# Substitutions in a minibinder designed against GspH

The target was the general secretion pathway protein GspH from Cyanobacteriota.

Target sequence: MTTIPAIYLRSFLKLPQTRGLNPGSLFFLFALLIINPLSANADQSTMTARQAEARARVSAMNSAQQAYYLQNQAFTNSLQKLGASKISASDSYKYGVNSDSKDISDWSSAKAVYHFGIAIKPGFKNYVGGVFLVPKTWQGETKIATASILCEASKPDVMPAMPTYRDGTVRCGAGTTEIKLPIAK

Starting binder sequence: MKKKLKKFLKKLGKLSPSEEKFLLKQLKKMKNAFKNKDGYGFGFSFYDDDDEQDIYKFKFDKDDDD

Computed backbone of the complex, before any changes:
């Protein structure tokens, strides 16, 4: 590791071929201290980033659905209205939506909706979010509100069961664990 | 069932053959997980590469035995 110290550029004031023409060589020498494990870490870091992106997108779909219900008193089956971005072939996930309605084209009576991020490559965990109508009592009156949950599959390549709402509680389905995203600062 | 689901995957666009095969497995698992569950819808809706929403409807009784 120390065979190429920063002063290995002893001729770097007059670096042949690299003065202004090969900044990558200077960059490599500066970053050599940490480069060699970086490729393995970059691969793991990229997979972690793709999964974090999937979590964030499914969480955003939950939030958009809750906002949509507040305004329209119905859930939407429109991925465009939920802010789902177009997924390119370079992404690791496809994003989708479902509900408890028997007609996926008509969600006027849906009481639960599901948002999912499904990996298109092996080795990635799948994600499912849910938004449910829940009763909320305020000052003696009961109104309909929404509650959401974000669930991560416990292992890669496992299809998550959908979350449920039962007995006043929203729970992740079998084979999944609830993710509580930190509050952004 | 396999033929209809394959057609649906083609509409999602821009998948390599290996990605298509893998996603087909995943969607079959989803469909099977929904087969006997109350409170689940009868399909998928996914965002495709052409900024269109594609819908695959389940048929659990007679028509989905292919």
């Amino acid at each position: 590791m120390t065979t190429i110290p920063a002063i290995y550029l002893r001729s770097f004031l007059k670096l042949p071929q690299t003065r202004g023409l090969n900044p990558g060589s200077l960059f490599f020498l500066f970053a050599l201290l940490i480069i060699n494990p970086l490729s393995a870490n970059a691969d793991q870091s990229t997979m972690t980033a793709r999964q974090a992106e999937a979590r964030a997108r499914v969480s955003a779909m939950n939030s958009a659905q809750q906002a949509y219900y507040l305004q329209n008193q119905a859930f939407t089956n429109s991925l465009q209205k939920l802010g789902a971005s177009k997924i390119s072939a370079s992404d690791s996930y496809k994003y989708g939506v479902n509900s408890d309605s028997k007609d996926i084209s008509d969600w006027s009576s849906a009481k639960a909706v599901y948002h999912f991020g499904i990996a298109i490559k092996p080795g990635f965990k799948n994600y499912v979010g849910g938004v449910f109508l829940v009763p909320k009592t305020w000052q003696g009156e009961t109104k309909i509100a929404t509650a959401s949950i974000l669930c991560e599959a416990s292992k890669p390549d496992v299809m998550p069961a959908m979350p449920t709402y039962r007995d006043g509680t929203v729970r992740c389905g079998a084979g999944t664990t609830e993710i509580k995203l930190p509050i952004a600062k | 069932m396999k033929k209809k689901l394959k057609k649906f995957l083609k509409k999602l666009g821009k998948l390599s053959p290996s990605e298509e095969k893998f996603l087909l497995k995943q969607l079959k698992k989803m469909k099977n997980a929904f087969k006997n569950k109350d409170g689940y819808g009868f399909g998928f809706s996914f965002y495709d590469d052409d900024d269109e929403q594609d819908i695959y409807k389940f048929k659990f009784d007679k028509d989905d035995d292919d």

All structures and effects described here were computed, and none rests on a binding measurement.

## The second helix and second strand

The first design, p.Glu19Asp + p.Phe22Gly + p.Gly41Ser, was predicted to diminish binding greatly. In the parent sequence, Glu19 and Phe22 of the binder's second helix lay against target Ile120 and Lys121, with the ring also reaching Ala119, Pro122 and Asp157. Binder Gly41, in a loop, shared a backbone hydrogen bond with target Ser99. The variant could not be placed reliably, but replacing an aromatic ring with glycine plausibly cost both buried surface and helical stability.

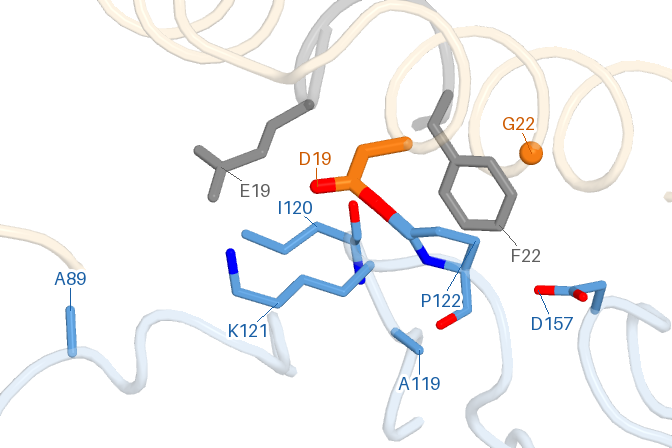
Substitutions p.Phe22Gly and p.Glu19Asp near target Ile120, Lys121, Pro122 and Asp157, with old side chains in gray, new ones in orange and target residues in blue. In every panel, a dashed line is a polar contact in that particular model; the text goes by what most predictions agree on, which may be fewer bonds.

With p.Glu19Asp + p.Phe34Leu + p.Gln53Met, the modelled interface deteriorated severely. Binder Phe34, on the second helix, had rested on target Met162. Binder Gln53, on the second strand, had packed against target Leu79 and hydrogen-bonded to the backbone of Asn77 and Leu79. Methionine lacks the amide that made those bonds, although without a dependable pose its share of the effect was unknown.

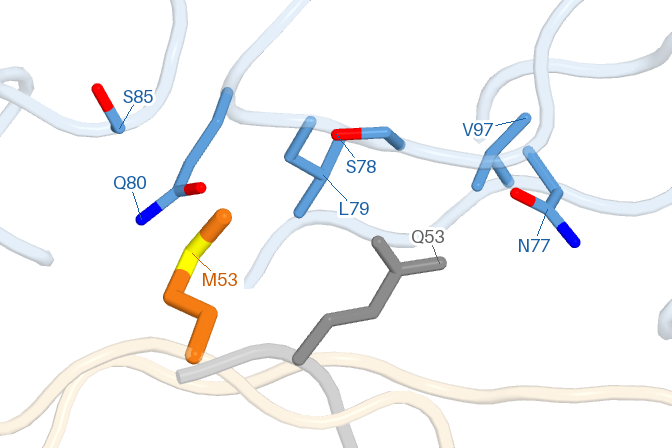
Substitution p.Gln53Met beside target Asn77, Ser78 and Leu79.

The combination p.Asp51Tyr + p.Gln53Leu gave a poorer predicted binder. Asp51, also on the binder's second strand, had only grazed target Lys86, while leucine again removed the hydrogen-bonding group at position 53. The binding mode was uncertain here too, and the starting sequence remained the parent.

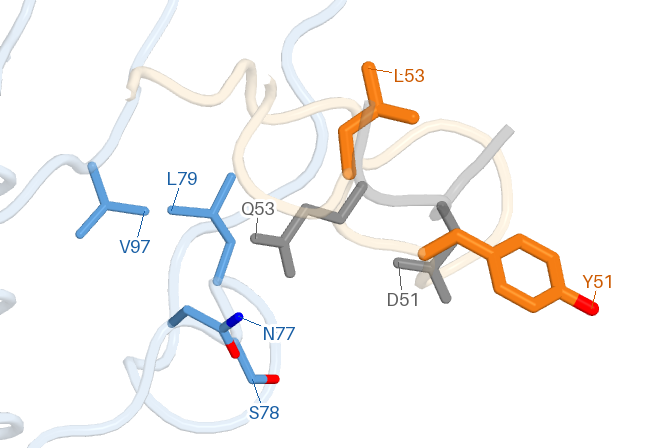
Substitutions p.Gln53Leu and p.Asp51Tyr, overlaid on the parent's pose, with target Asn77, Ser78, Leu79 and Val97.

## The helical face

Introducing p.Ala33Ile + p.Phe34Leu + p.Asp38Gln was predicted to boost binding. Binder Ala33 had made no lasting contact, whereas isoleucine reached from the second helix to target Met159. Leu34 kept the contact with target Met162, and loop position 38 stayed free of the target. Binder Gln26 gained a hydrogen bond to the backbone of target Asp157, although packing on target Tyr114, Ile118 and Ala119 was reduced. Fuller hydrophobic coverage of Met159 was a reasonable explanation, but no substitution was tested alone. This design became the parent sequence.

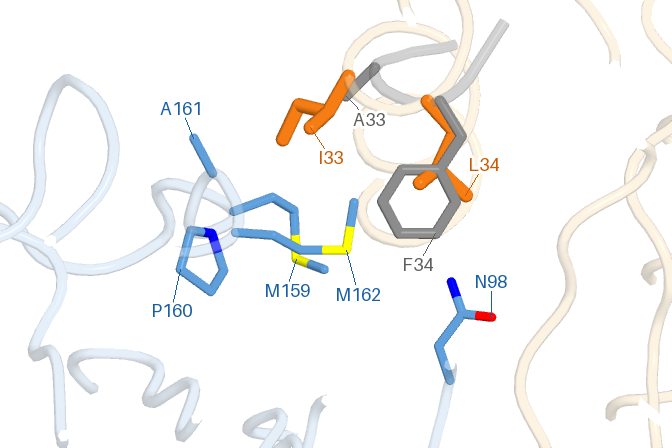
Substitutions p.Phe34Leu and p.Ala33Ile beside target Met159, Pro160 and Met162.

The pair p.Met30Leu + p.Phe44Met was predicted to be tolerated, with essentially no change in binding. On the binder's second helix, leucine met target Phe116 and Met159 just as methionine had, as might be expected of a similarly sized hydrophobic residue. On the first strand, position 44 traded a marginal contact with target Val97 for packing against Lys94. The parent was retained.

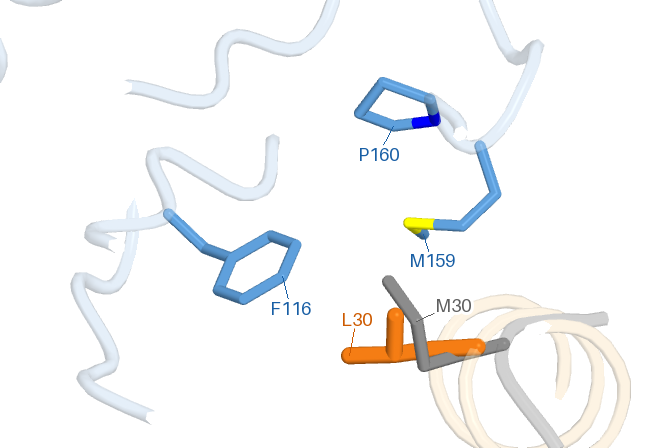
Substitution p.Met30Leu beside target Phe116, Met159 and Pro160.

For p.Glu19Tyr + p.Phe46Leu + p.Asp51Asn, the predicted effect was highly damaging. Binder Glu19 had lain against target Ile120 and Lys121, Phe46 on the first strand had covered Lys94, and Asp51 had brushed Gln80, Ser85 and Lys86. No trustworthy pose emerged. Removing two negative charges near target lysines may have mattered, as may the loss of the ring at position 46.

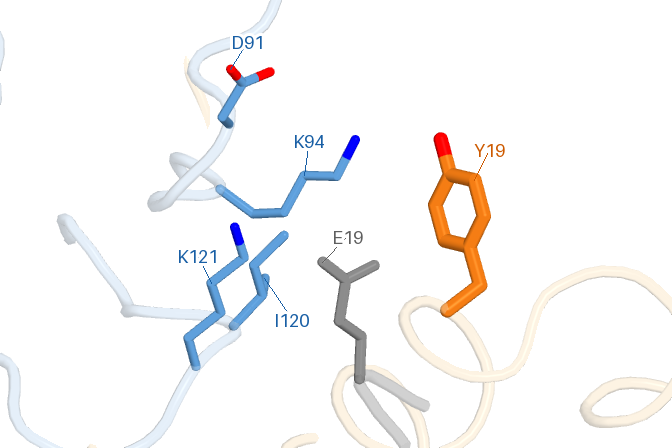
Substitution p.Glu19Tyr, overlaid on the parent's pose, near target Lys94, Ile120 and Lys121.

When p.Leu9Val + p.Met30Leu was introduced, the modelled interface improved greatly. Position 9, on the binder's first helix, made no persistent target contact as either residue, and Leu30 kept the same partners, target Phe116 and Met159. The gains lay elsewhere: the backbone of binder Leu12 hydrogen-bonded to target Lys94, and binder Tyr40 settled against Tyr114 and Met162. Since Leu30 had also appeared in a neutral design, a subtle repacking of the binder involving Val9 was possible, but the substituted residues' own contacts did not explain the gain. Both substitutions were carried forward.

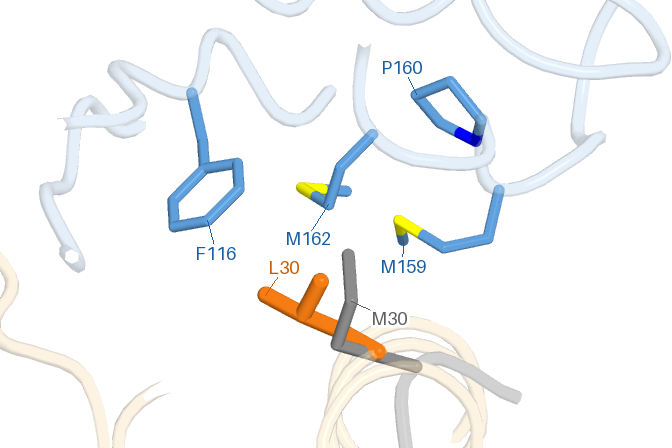
Substitution p.Met30Leu with target Phe116, Met159, Pro160 and Met162.

The single substitution p.Leu23Phe was predicted to be advantageous. Leucine, on the binder's second helix, had touched only target Ile120, whereas phenylalanine spanned Lys94, Ile118 and Ile120. The broader ring probably filled the surface formed by the isoleucines and the aliphatic part of the lysine more completely. Binder Leu15 also came to rest on Lys94, in place of the hydrogen bond from Leu12, and binder Tyr47 moved from target Ser85 and Lys86 to Tyr95. This design became the new parent.

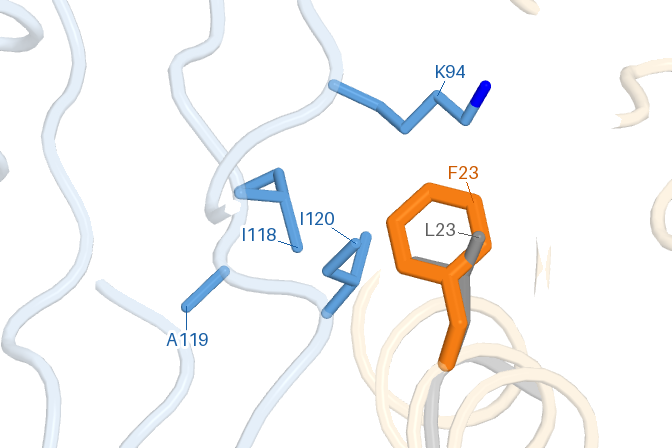
Substitution p.Leu23Phe with target Lys94, Ile118, Ala119 and Ile120.

## The strands and the preceding loop

The design p.Gly41Glu + p.Gly43Leu + p.Phe44Met was a far poorer predicted binder. In the parent, the backbones of both binder glycines had hydrogen-bonded to target Asn98, and Gly41 had also paired with Ser99. These bonds gave way to side-chain packing, with Glu41 on target Ile104 and Leu43, in the first strand, on Asn77, Ile104 and Trp107. Position 44 remained peripheral, and binder Tyr40 and Phe42 lost their target partners. The glycines may have allowed a close backbone approach that larger residues obstructed.

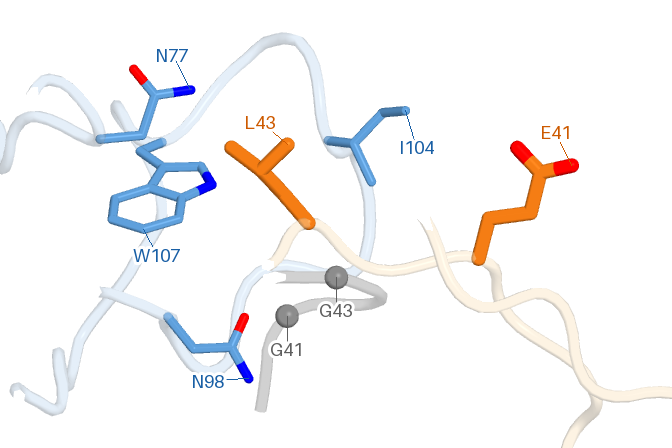
Substitutions p.Gly41Glu and p.Gly43Leu near target Asn77, Asn98, Ile104 and Trp107, with the parent overlaid on the new pose.

Combining p.Gly43Leu + p.Gln53Lys + p.Phe60Lys was predicted to diminish binding. The pose shifted, and binder Leu43 exchanged the bond to target Asn98 for backbone pairing with Val97 and packing on Val97, Ile104 and Trp107. Lys53 kept none of glutamine's contacts, and loop position 60 was away from the target before and after. Binder Gly41 lost its bond to target Ser99, and Tyr40 left Tyr114 and Met162 for Lys102. The added hydrophobic contact apparently did not make up for these losses.

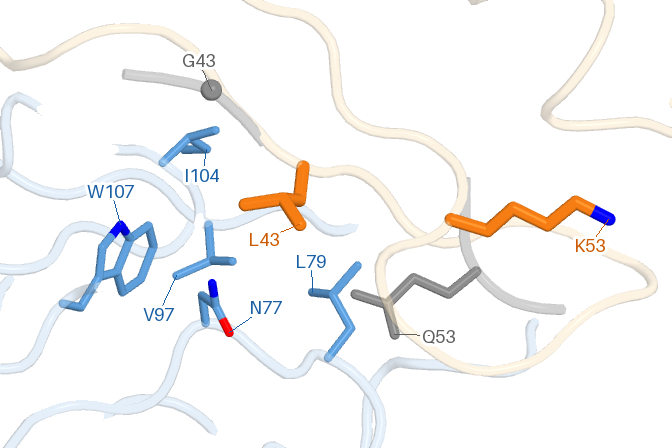
Substitutions p.Gly43Leu and p.Gln53Lys with target Asn77, Leu79, Val97, Ile104 and Trp107, the parent being overlaid on the new pose.

With p.Lys37Glu + p.Ile55Asp, the modelled interface deteriorated. Binder loop position 37, previously unengaged, now packed on target Met162 and hydrogen-bonded to its backbone. On the second strand, Ile55 had rested on target Ile104, whereas aspartate lay against Leu79 and bonded to its backbone. The loop formed further bonds to target Asn98 and Lys102, but Tyr40 again left Tyr114 and Met162, and Gly41 released Asn98. The new polar contacts, which carry a desolvation cost, may have been worth less than the hydrophobic packing they displaced.

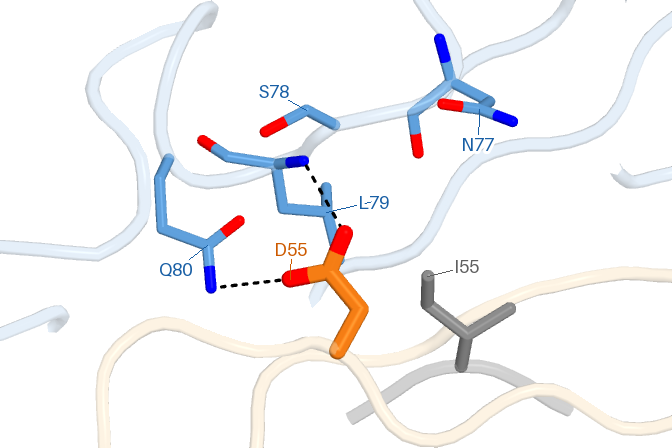
Substitution p.Ile55Asp near target Asn77, Ser78, Leu79 and Gln80, with the parent overlaid on the new pose.

## Contacts across the helix and strands

The substitutions p.Glu19Pro + p.Ser45Gln were predicted to be severely damaging. Binder Pro19 still touched target Ile120 but no longer Lys121. On the first strand, Gln45 preserved serine's backbone pairing with target Val97 and added packing on Ile104. Although binder Phe44 and Tyr47 also gained contacts, Leu15 came away from target Lys94 and Ile120, and Phe22 from Asp157. Because the losses clustered around position 19, proline may have disturbed the seating of the helix, though its effect was not isolated.

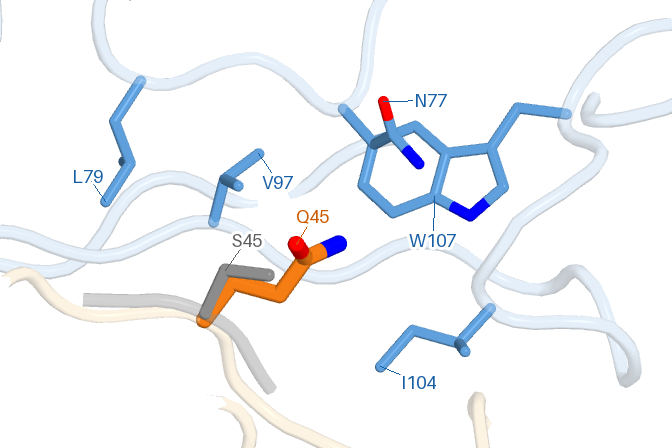
Substitution p.Ser45Gln near target Val97, Ile104 and Trp107.

On its own, p.Gln53Lys yielded a poorer predicted binder. Glutamine's packing on target Leu79 and its bonds to the backbone of Asn77 and Leu79 were replaced by a glancing contact with Gln80. Binder Asp54 picked up target Ser78, but Gly41, Phe46 and Tyr47 lost interactions with Asn98, Phe116 and Leu79, respectively. An amide can both donate and accept hydrogen bonds, which probably suited this exposed backbone better than lysine, solely a donor, or the nonpolar residues tried earlier.

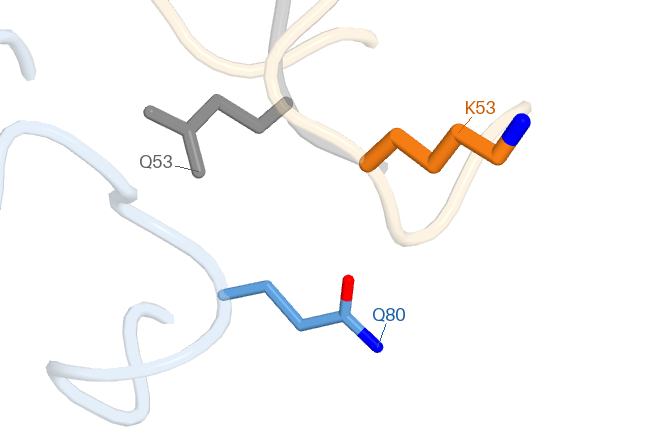
Substitution p.Gln53Lys near target Gln80, with the parent overlaid on the new pose.

The set p.Phe23Leu + p.Gly41Glu + p.Gly43Leu was predicted to diminish binding sharply. Returning binder position 23 to leucine left it touching only target Ile120, reversing the earlier gain. In a shifted pose, Glu41 merely skimmed target Lys102 and Ile104, Leu43 lay on Ile104, and the glycines' bonds to Asn98 and Ser99 were gone. Helix and strand contacts thus seemed to suffer together.

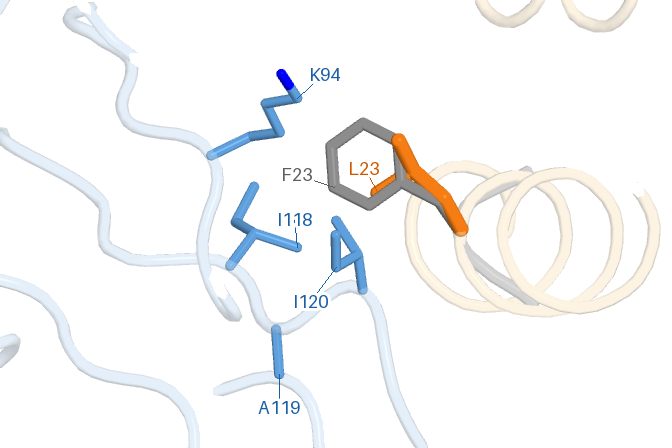
Substitution p.Phe23Leu with target Lys94, Ile118, Ala119 and Ile120.

After p.Phe44Val + p.Gln53Val, the modelled interface deteriorated greatly. Binder Val44 packed on target Asn98, where phenylalanine had made only light contacts with Val97, Ile104 and Phe116. Val53, short and nonpolar, scarcely reached target Leu79 and could not reproduce glutamine's hydrogen bonds. Binder Leu34 also lost target Asn98, and Tyr40 lost Tyr114 and Met162. The result again pointed to the amide at position 53, although Val44 may have contributed.

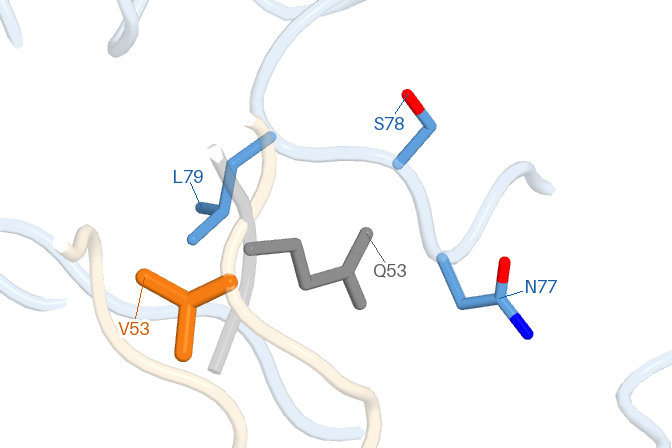
Substitution p.Gln53Val beside target Asn77, Ser78 and Leu79.

## The interface as a whole

The best design was the parent established by p.Leu23Phe. It carried p.Leu9Val + p.Leu23Phe + p.Met30Leu + p.Ala33Ile + p.Phe34Leu + p.Asp38Gln and was a far better predicted binder than the starting sequence, with a confidently modelled interface.

Final binder sequence: MKKKLKKFVKKLGKLSPSEEKFFLKQLKKLKNILKNKQGYGFGFSFYDDDDEQDIYKFKFDKDDDD

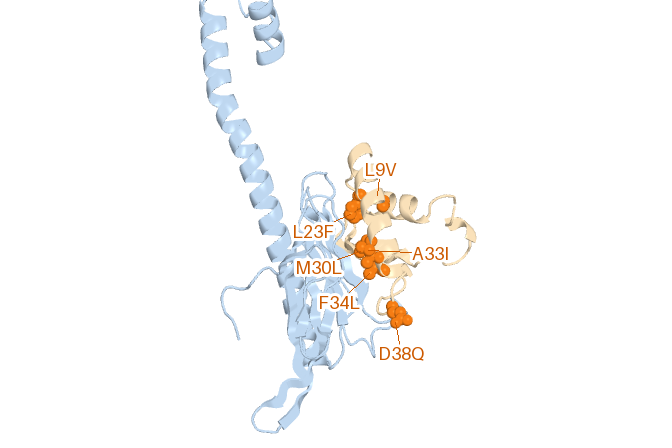
The final complex, with the target in pale blue, the binder in pale orange and the side chains that differ from the start as orange spheres.

The predictions favored a largely hydrophobic helical face against the target surface running from Lys94 and Ile120 to Met162. An aromatic ring at binder position 23 had the most direct support. It was accompanied by Leu15 and Phe22 on target Ile120, and by the aliphatic Leu30, Ile33 and Leu34 over Phe116, Met159 and Met162. Glu19 was best retained, since every design that replaced it fared far worse, though always with other substitutions present.

Along the target segment from Tyr95 to Ser99, the predictions favored close backbone hydrogen bonding, with glycine at binder positions 41 and 43 and pairing through Ser45 and Tyr47. Aromatic Tyr40 and Phe46 and hydrophobic Ile55 supplied the flanking packing, and the target backbone at Asn77 and Leu79 was best served by Gln53. Changes to avoid, judged mostly from combined substitutions, were side chains at the two glycines, lysine or nonpolar residues at position 53, loss of the ring at 22 or 23, proline at 19 and a negative charge at 55.